# Designing a minibinder against a Capnocytophaga DUF3887 protein

A tyrosine set among positively charged side chains was the landmark of this site on the DUF3887 domain-containing protein from Capnocytophaga. The starting design was a 76-residue minibinder with two helices joined by a loop. All structures and binding outcomes below were computed, and none was measured at the bench.

Target sequence: MKNFFTLVSILFCFALQAQEAQKASAQRFIEAVINTSEEDYPVLYPMLKISKIIPPEEGGMAKLSQVFSVLKNQLQNHDFVIYSSEEALDLISRETGNYRASDILTSEKGVVFYVYLPRYKRFLVRFPIVVNDKNEIIAINIDYCKDNTICLQYL

Starting binder: NDEEEKKAISDLKFSARIALNQFEHDIETAIEDFIDENLGDDEEDEKKTKKIFSAWYKIADKLEDLHYSFTKALDQ

In silico complex, binder last:
Amino acid sequence: MKNFFTLVSILFCFALQAQEAQKASAQRFIEAVINTSEEDYPVLYPMLKISKIIPPEEGGMAKLSQVFSVLKNQLQNHDFVIYSSEEALDLISRETGNYRASDILTSEKGVVFYVYLPRYKRFLVRFPIVVNDKNEIIAINIDYCKDNTICLQYL
Amino acid sequence: NDEEEKKAISDLKFSARIALNQFEHDIETAIEDFIDENLGDDEEDEKKTKKIFSAWYKIADKLEDLHYSFTKALDQ
Repeated sequence: MKNFFTLVSILFCFALQAQEAQKASAQRFIEAVINTSEEDYPVLYPMLKISKIIPPEEGGMAKLSQVFSVLKNQLQNHDFVIYSSEEALDLISRETGNYRASDILTSEKGVVFYVYLPRYKRFLVRFPIVVNDKNEIIAINIDYCKDNTICLQYL
Repeated sequence: NDEEEKKAISDLKFSARIALNQFEHDIETAIEDFIDENLGDDEEDEKKTKKIFSAWYKIADKLEDLHYSFTKALDQ
């Protein structure tokens, strides 16, 4: 009994350390979006696990560039905090507020992170950053699934 | 042909999604600008900030519902 609780606590601490590395990957990506001019957006591509890179002669990554521009505009040099979906739900549950639990997504493919803007007390709920167990970013925005549910748009 | 029509519908859905995202962002930017000019970080102003966004999010939810209805119509 006592050894079981000790083992569970140790495993929990290792899981928290692993999630911190994933959070750092999301942090670096958001910082890179803030600091990268539109003409240099291709430098962001290696930060993402993109299943297909469309060459420029076939239209390139224009849709991804639009996602970067919208995200960058939302950040507008504001201070931000990166929260996991679990942390975001905990914050929402402790505050009477305007957020719905259904706005916060989870993933079986990784940990979902959100940008929080403390000045405005809001999450950028349209930009879930999913980081897998290899610290690769595999999603950066939402899509609409069947039955009008919001879901992750994996790269 | 059917393949070109499917691609055109998909492109229309994407364009509509991006346009709605941009509109929602523009409103949120205007709200943030108002907050920056008129409200501080104290507890009373924090409550006002939350109230303003709460009102906006109720409208945004309705916009998302309308957008979904549009995309469903395109699937028929």

That tyrosine, target Y120, lay against both binder helices, with target R119, K121 and R122 forming salt bridges around it. Each candidate was made by mutating the incumbent, the best binder up to that point.

## 1. Y57→N

Binder Y57, on helix 2, rested against target N98 and Y99. Y57→N was expected to strengthen the complex, and this candidate became the incumbent. The asparagine hydrogen-bonded to the backbone of target N98, and binder E64 settled against target R126. A small polar side chain probably suited this target loop better than a ring.

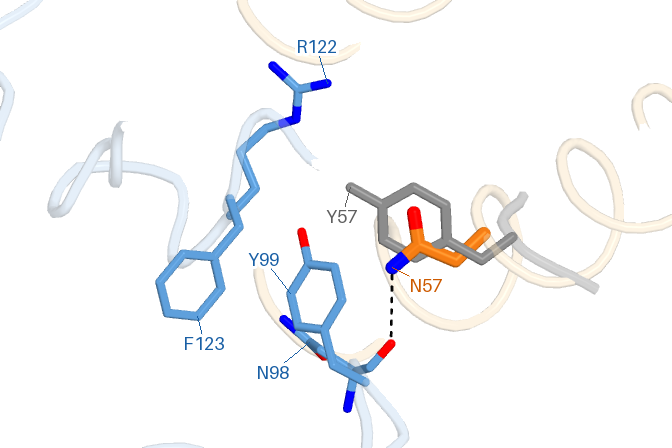
Y57→N, with the old side chain in gray, the new one in orange, and target N98, Y99, R122 and F123 in blue. These views use one predicted model apiece and draw its polar contacts as dashes; the discussion ignores those that don't recur across predictions.

## 2. D36→W and E64→Q

On helix 1, binder D36 formed a salt bridge with target R119 and a hydrogen bond with Y120. On helix 2, binder E64 did the same with target R126 and Y144. Carrying D36→W and E64→Q, the binder was predicted to bind far worse than the incumbent, which stayed. No reliable pose emerged. Removing acids that paired with arginines was a plausible cause, though their effects could not be separated.

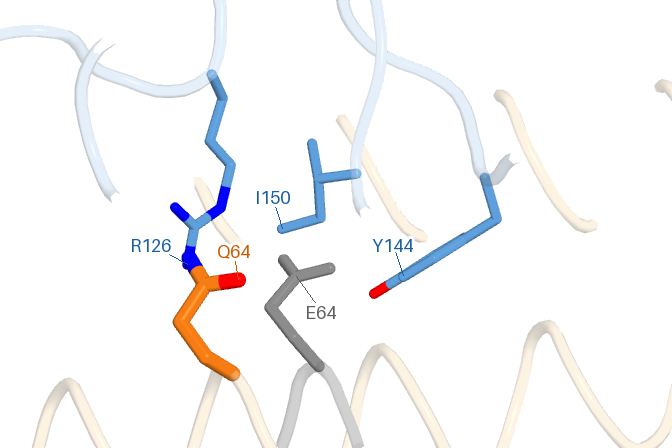
E64→Q, overlaid on the earlier pose, with target R126, Y144 and I150.

## 3. N21→M, L39→D and E64→I

Binder N21 on helix 1 touched target V70, binder L39 in the loop made a backbone hydrogen bond with target R119, and binder E64 held target R126 and Y144. Frankly, the triple mutant looked like a large step backward in the prediction, and it was dropped. Its position on the target was too uncertain to assign contacts. Losing the acid at binder position 64 may have mattered again, but that change was never tested alone.

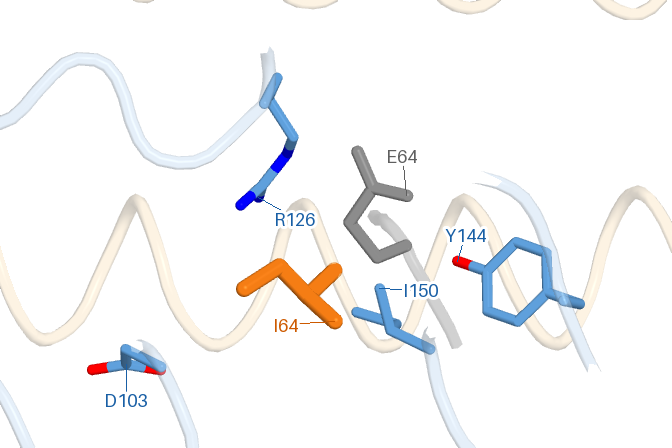
E64→I, overlaid on the earlier pose, with target D103, R126, Y144 and I150.

## 4. Y68→K

Binder Y68, late in helix 2, lay against target Y144 and N148 and hydrogen-bonded to the latter's backbone. Placed in the incumbent, Y68→K seemed inconsequential for predicted binding and was not adopted. The lysine found no lasting partner, and the binder shifted. Binder H67 gained a hydrogen bond to target R126 while binder E46 lost target K121, so gains and losses may have balanced.

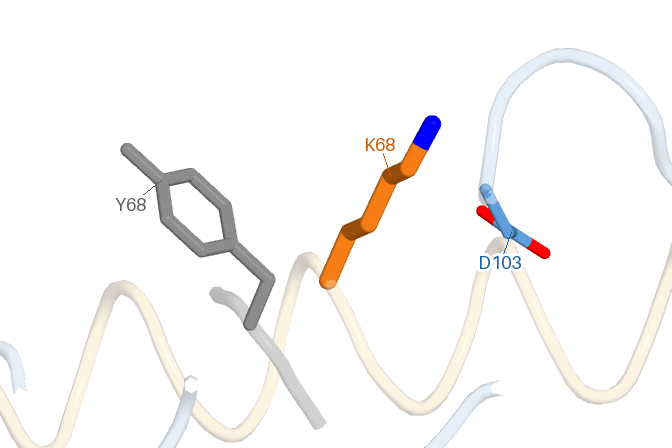
Y68→K and target D103, with the old binder overlaid on the new pose.

## 5. R17→Y and E46→D

Binder R17, on helix 1, sat near another positive charge, target R126. Binder E46, on helix 2, paired with target K121. In the variant with R17→Y and E46→D, modelled binding was stronger than in the incumbent, and both mutations were carried forward. The tyrosine leaned on target N141 and hydrogen-bonded to it, while the aspartate preserved the salt bridge. Relief of charge repulsion was a plausible contribution, although neither mutation was isolated.

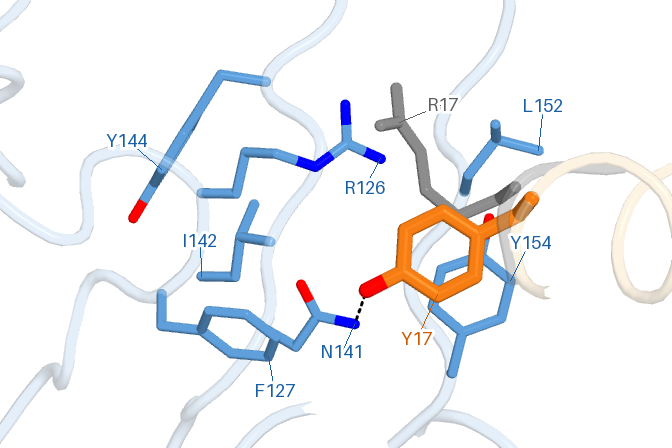
R17→Y among target residues including R126, F127, N141 and Y144.

## 6. T71→K

Binder T71, near the end of helix 2, had no stable contact with the target. T71→K was expected to leave the strength of the complex about unchanged, so the incumbent stayed. The lysine did reach target D143 to form a salt bridge. At the rim of an interface, such a pair may barely repay the cost of shedding water and ordering a flexible side chain.

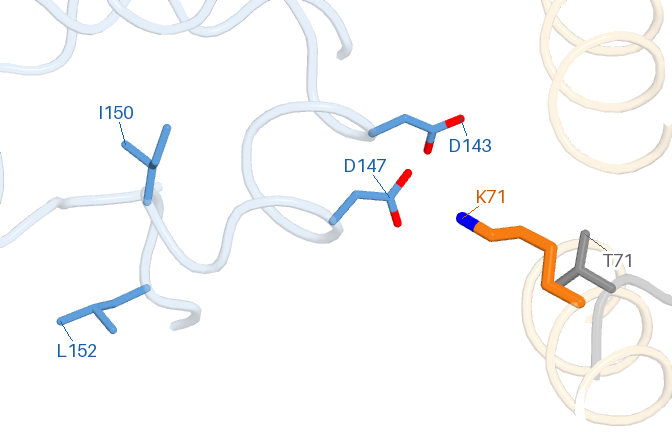
T71→K with target D143, D147, I150 and L152.

## 7. T49→W

Binder T49, on helix 2, sat against target Y120. With T49→W, the binder was computed to bind far worse than the incumbent and was set aside. The tryptophan touched target Y120 and K121, but on helix 1, binder I18 and N21 came away from target Q66 and V70. The bulky ring may have disturbed how the rest of the binder was seated.

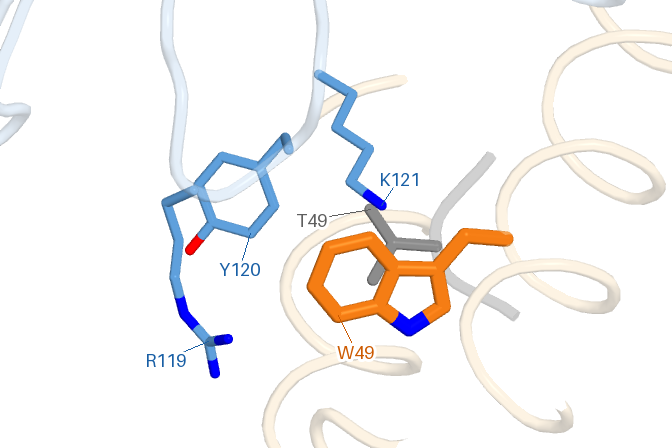
T49→W with target R119, Y120 and K121.

## 8. N21→L, T49→I and Y68→K

Binder N21 touched target V70 and hydrogen-bonded to R126, and binder T49 met target Y120. Binder Y68 by now contacted target K146 and D147. This mutant looked like a real improvement in the prediction, and all three mutations entered the incumbent.

The leucine nestled against target V70 and R126, the isoleucine spanned target Y120 and K121, and the lysine had no regular partner. Medium-sized nonpolar side chains probably suited the valine, the ring and the carbon stems of the basic residues. Y68→K alone had been neutral in an earlier design, which pointed toward the other mutations without distinguishing between them.

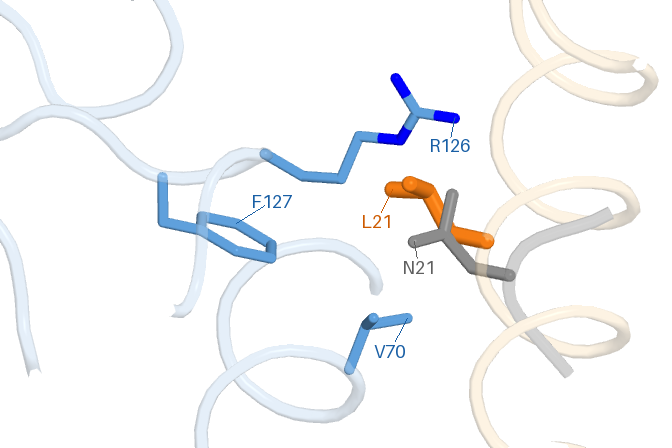
N21→L with target V70, R126 and F127.

## 9. E32→L

Binder E32, on helix 1, hydrogen-bonded to target H78, lay against target Y120 and formed a salt bridge with target R122. Introduced into the incumbent, E32→L appeared unfavorable to predicted binding and was discarded. In a shifted pose, the leucine still touched target H78 and Y120 but could make neither polar bond. This spot apparently needed the carboxylate as well as the bulk.

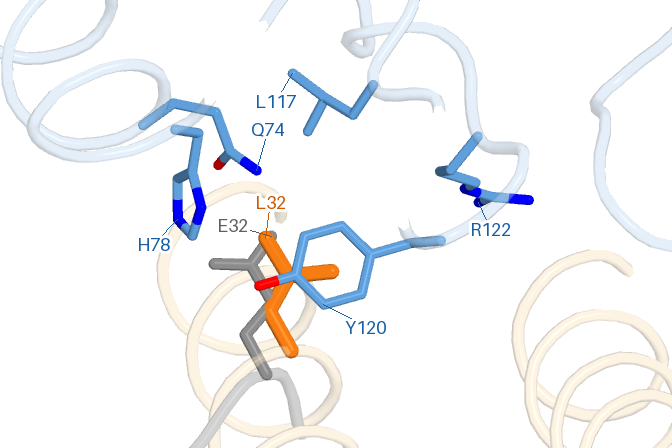
E32→L with target Q74, H78, L117, Y120 and R122.

## 10. S10→L and I49→D

Binder S10, early in helix 1, only grazed target K63 and T149, whereas binder I49 pressed against target Y120 and K121. In the variant with S10→L and I49→D, computed binding was weaker, and the incumbent stood. The leucine just brushed target Y154, and the aspartate held no contact. The binder moved, and its I35, L39 and G40 lost their backbone hydrogen bonds with target R119. A short acid was probably a poor substitute for nonpolar packing, though S10→L may have contributed.

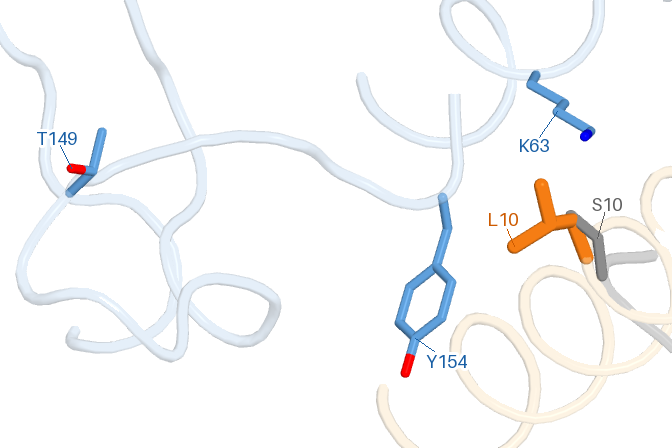
S10→L with target K63, T149 and Y154.

## 11. E5→I, E28→D and N57→D

On helix 1, binder E5 had no fixed partner and binder E28 lay along target R122 in a salt bridge. Binder N57 bonded to the backbone of target N98. Together the mutations were expected to weaken the complex, and none was kept. The isoleucine remained unengaged. Both aspartates paired with target R122, while binder E32 lost its bridge to that arginine, suggesting that the acids competed for it.

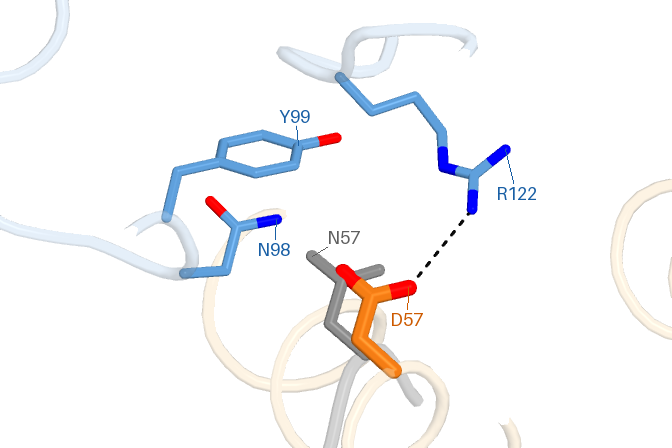
N57→D with target N98, Y99 and R122.

## 12. E28→D, I49→M and H67→F

Binder E28 paired with target R122, binder I49 covered target Y120 and K121, and binder H67 on helix 2 touched target Y144. Carrying all three mutations, the binder was predicted to bind much like the incumbent, which remained. The aspartate and methionine reproduced the old contacts, perhaps explaining the tolerance, while the phenylalanine only skimmed target D143. Backbone bonds with target R119 were lost, possibly offset by a new salt bridge from binder D61 to target R126.

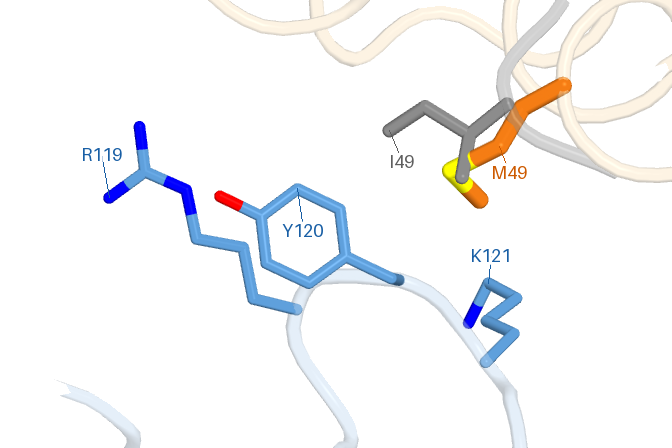
I49→M with target R119, Y120 and K121.

## 13. L21→Q and I49→W

Binder L21 rested on target V70 and R126, and binder I49 on target Y120 and K121. Honestly, the double mutant looked like a major setback as modelled, and it was rejected. The glutamine kept target R126 and hydrogen-bonded to N141 and D143, but left V70. The tryptophan moved to target R119, the pose changed, and binder Y17 lost target N141 and Y144. As in candidate 7, tryptophan was probably too large here, although the glutamine's share was unknown.

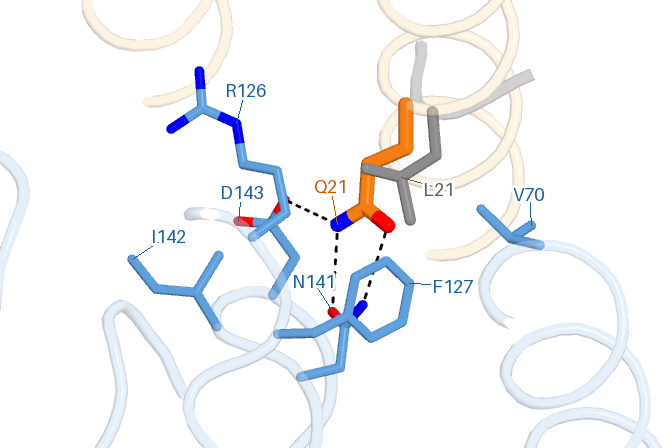
L21→Q among target residues including V70, R126, N141 and D143.

## 14. T71→S

Binder T71 still made no persistent contact with the target. It seemed that T71→S, placed in the incumbent, made little difference to predicted binding, and threonine was retained. The serine was equally unengaged. Removing a methyl group at the edge of the interface presumably changed little that the target could feel.

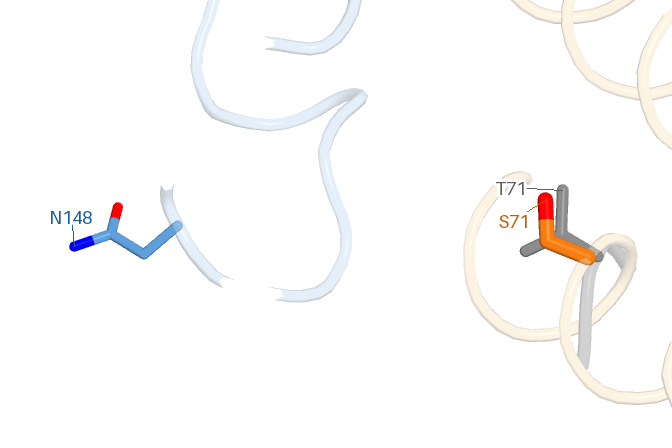
T71→S with target N148.

## 15. E24→Y

Binder E24, on helix 1, formed a salt bridge with target R126. In the E24→Y variant, modelled binding was about as strong as in the incumbent, which kept its place. The tyrosine lay against the same arginine, which gained a bridge to binder E28 and lost its contacts with binder A60 and E64. The exchange of partners apparently came out even.

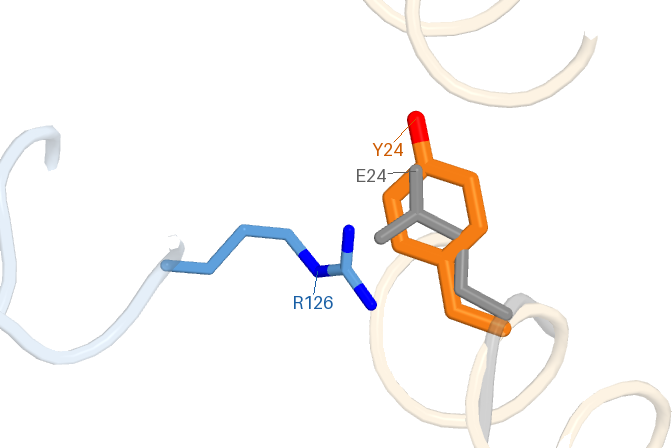
E24→Y with target R126.

## 16. E28→D and N57→D

Binder E28 engaged target R122, and binder N57 held the backbone of target N98. E28→D with N57→D was expected to weaken the complex, and the pair was not carried forward. Both aspartates bridged to target R122, and binder D57 also hydrogen-bonded to target N98. As in candidate 11, binder E32 lost its salt bridge and binder I49 left target K121. Since E28→D had been tolerated in candidate 12, the added charge at binder position 57 was the likelier cause, though it was not isolated.

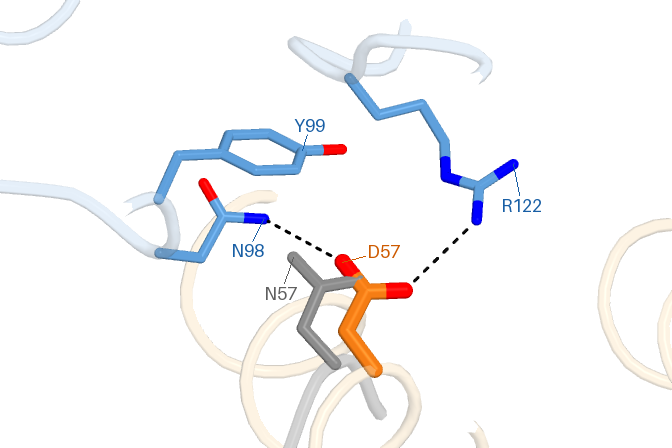
N57→D beside target N98, Y99 and R122.

## 17. S10→T, D36→T and F53→Y

Binder S10 lightly brushed target K63 and T149, and binder D36 bonded to target R119 and Y120. On helix 2, binder F53 lay against target Y120 and R122. With these mutations, the binder was predicted to bind far worse than the incumbent and was dropped. Binder T10 had no stable contact, T36 kept the hydrogen bond to target Y120 but lost the salt bridge, and binder Y53 retained the ring's partners. The missing charge or a poorly accommodated hydroxyl on the ring could have been responsible.

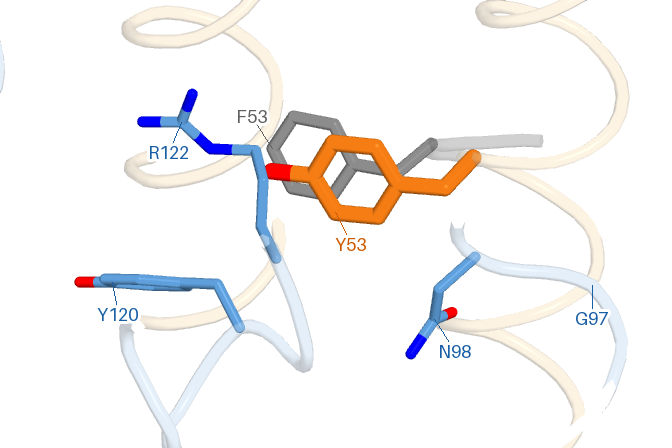
F53→Y with target G97, N98, Y120 and R122.

## 18. K50→E

Binder K50, on helix 2, formed a salt bridge with target E95 and touched target N98 and K121. Honestly, the K50→E mutant looked like a wash in the prediction, and the incumbent stayed. The glutamate kept the packing but put a negative charge near target E95. The contacts did not explain why this reversal cost so little.

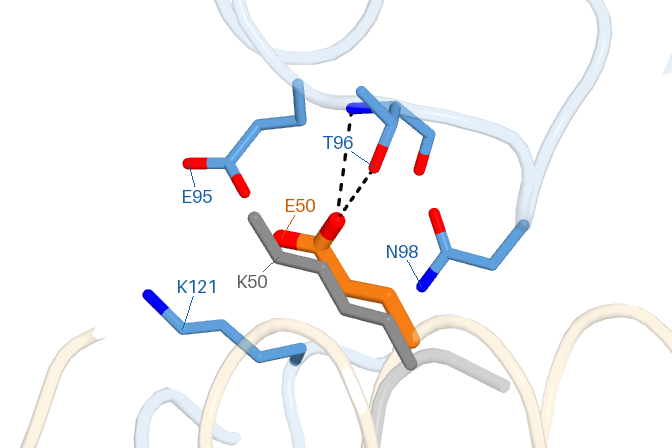
K50→E with target E95, T96, N98 and K121.

## The final design and what the target wanted

The best design overall was candidate 8, predicted to bind far better than the start. It carried R17→Y, N21→L, E46→D, T49→I, Y57→N and Y68→K.

Final binder: NDEEEKKAISDLKFSAYIALLQFEHDIETAIEDFIDENLGDDEEDDKKIKKIFSAWNKIADKLEDLHKSFTKALDQ

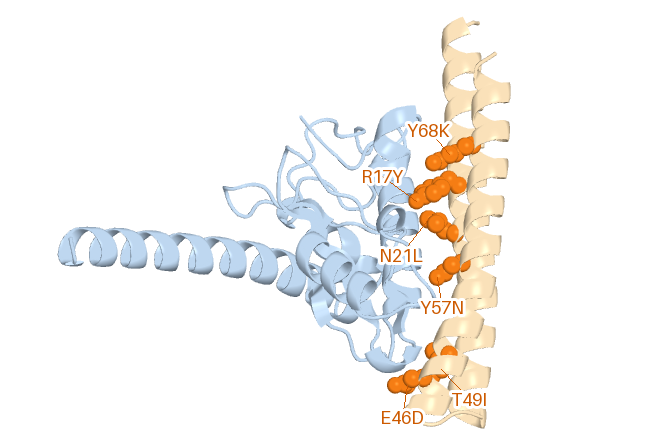
The final complex, with the target in pale blue, the binder in pale orange, and side chains that differ from the start as orange spheres.

The predictions favored a binder that surrounded target Y120 with close packing and met the basic residues with acids. Binder I35, I49 and F53 lay against that tyrosine. Binder D36 paired with target R119, binder D46 with target K121, binder E28 and E32 with target R122, and binder E24 and E64 with target R126. The case for an acid was clearest at binder position 32, rested on combined mutations at 36 and 64, and was weak at 24.

Elsewhere on the binder, the predictions favored a small, neutral hydrogen-bonding residue at 57. In combination with other changes, they also favored tyrosine at 17 and medium-sized nonpolar side chains at 21 and 49. They disfavored tryptophan at 49 and, less certainly, aspartate there or an extra acid crowding target R122. The substitutions tried singly at binder positions 50, 68 and 71 mattered little, even when they made or broke a salt bridge.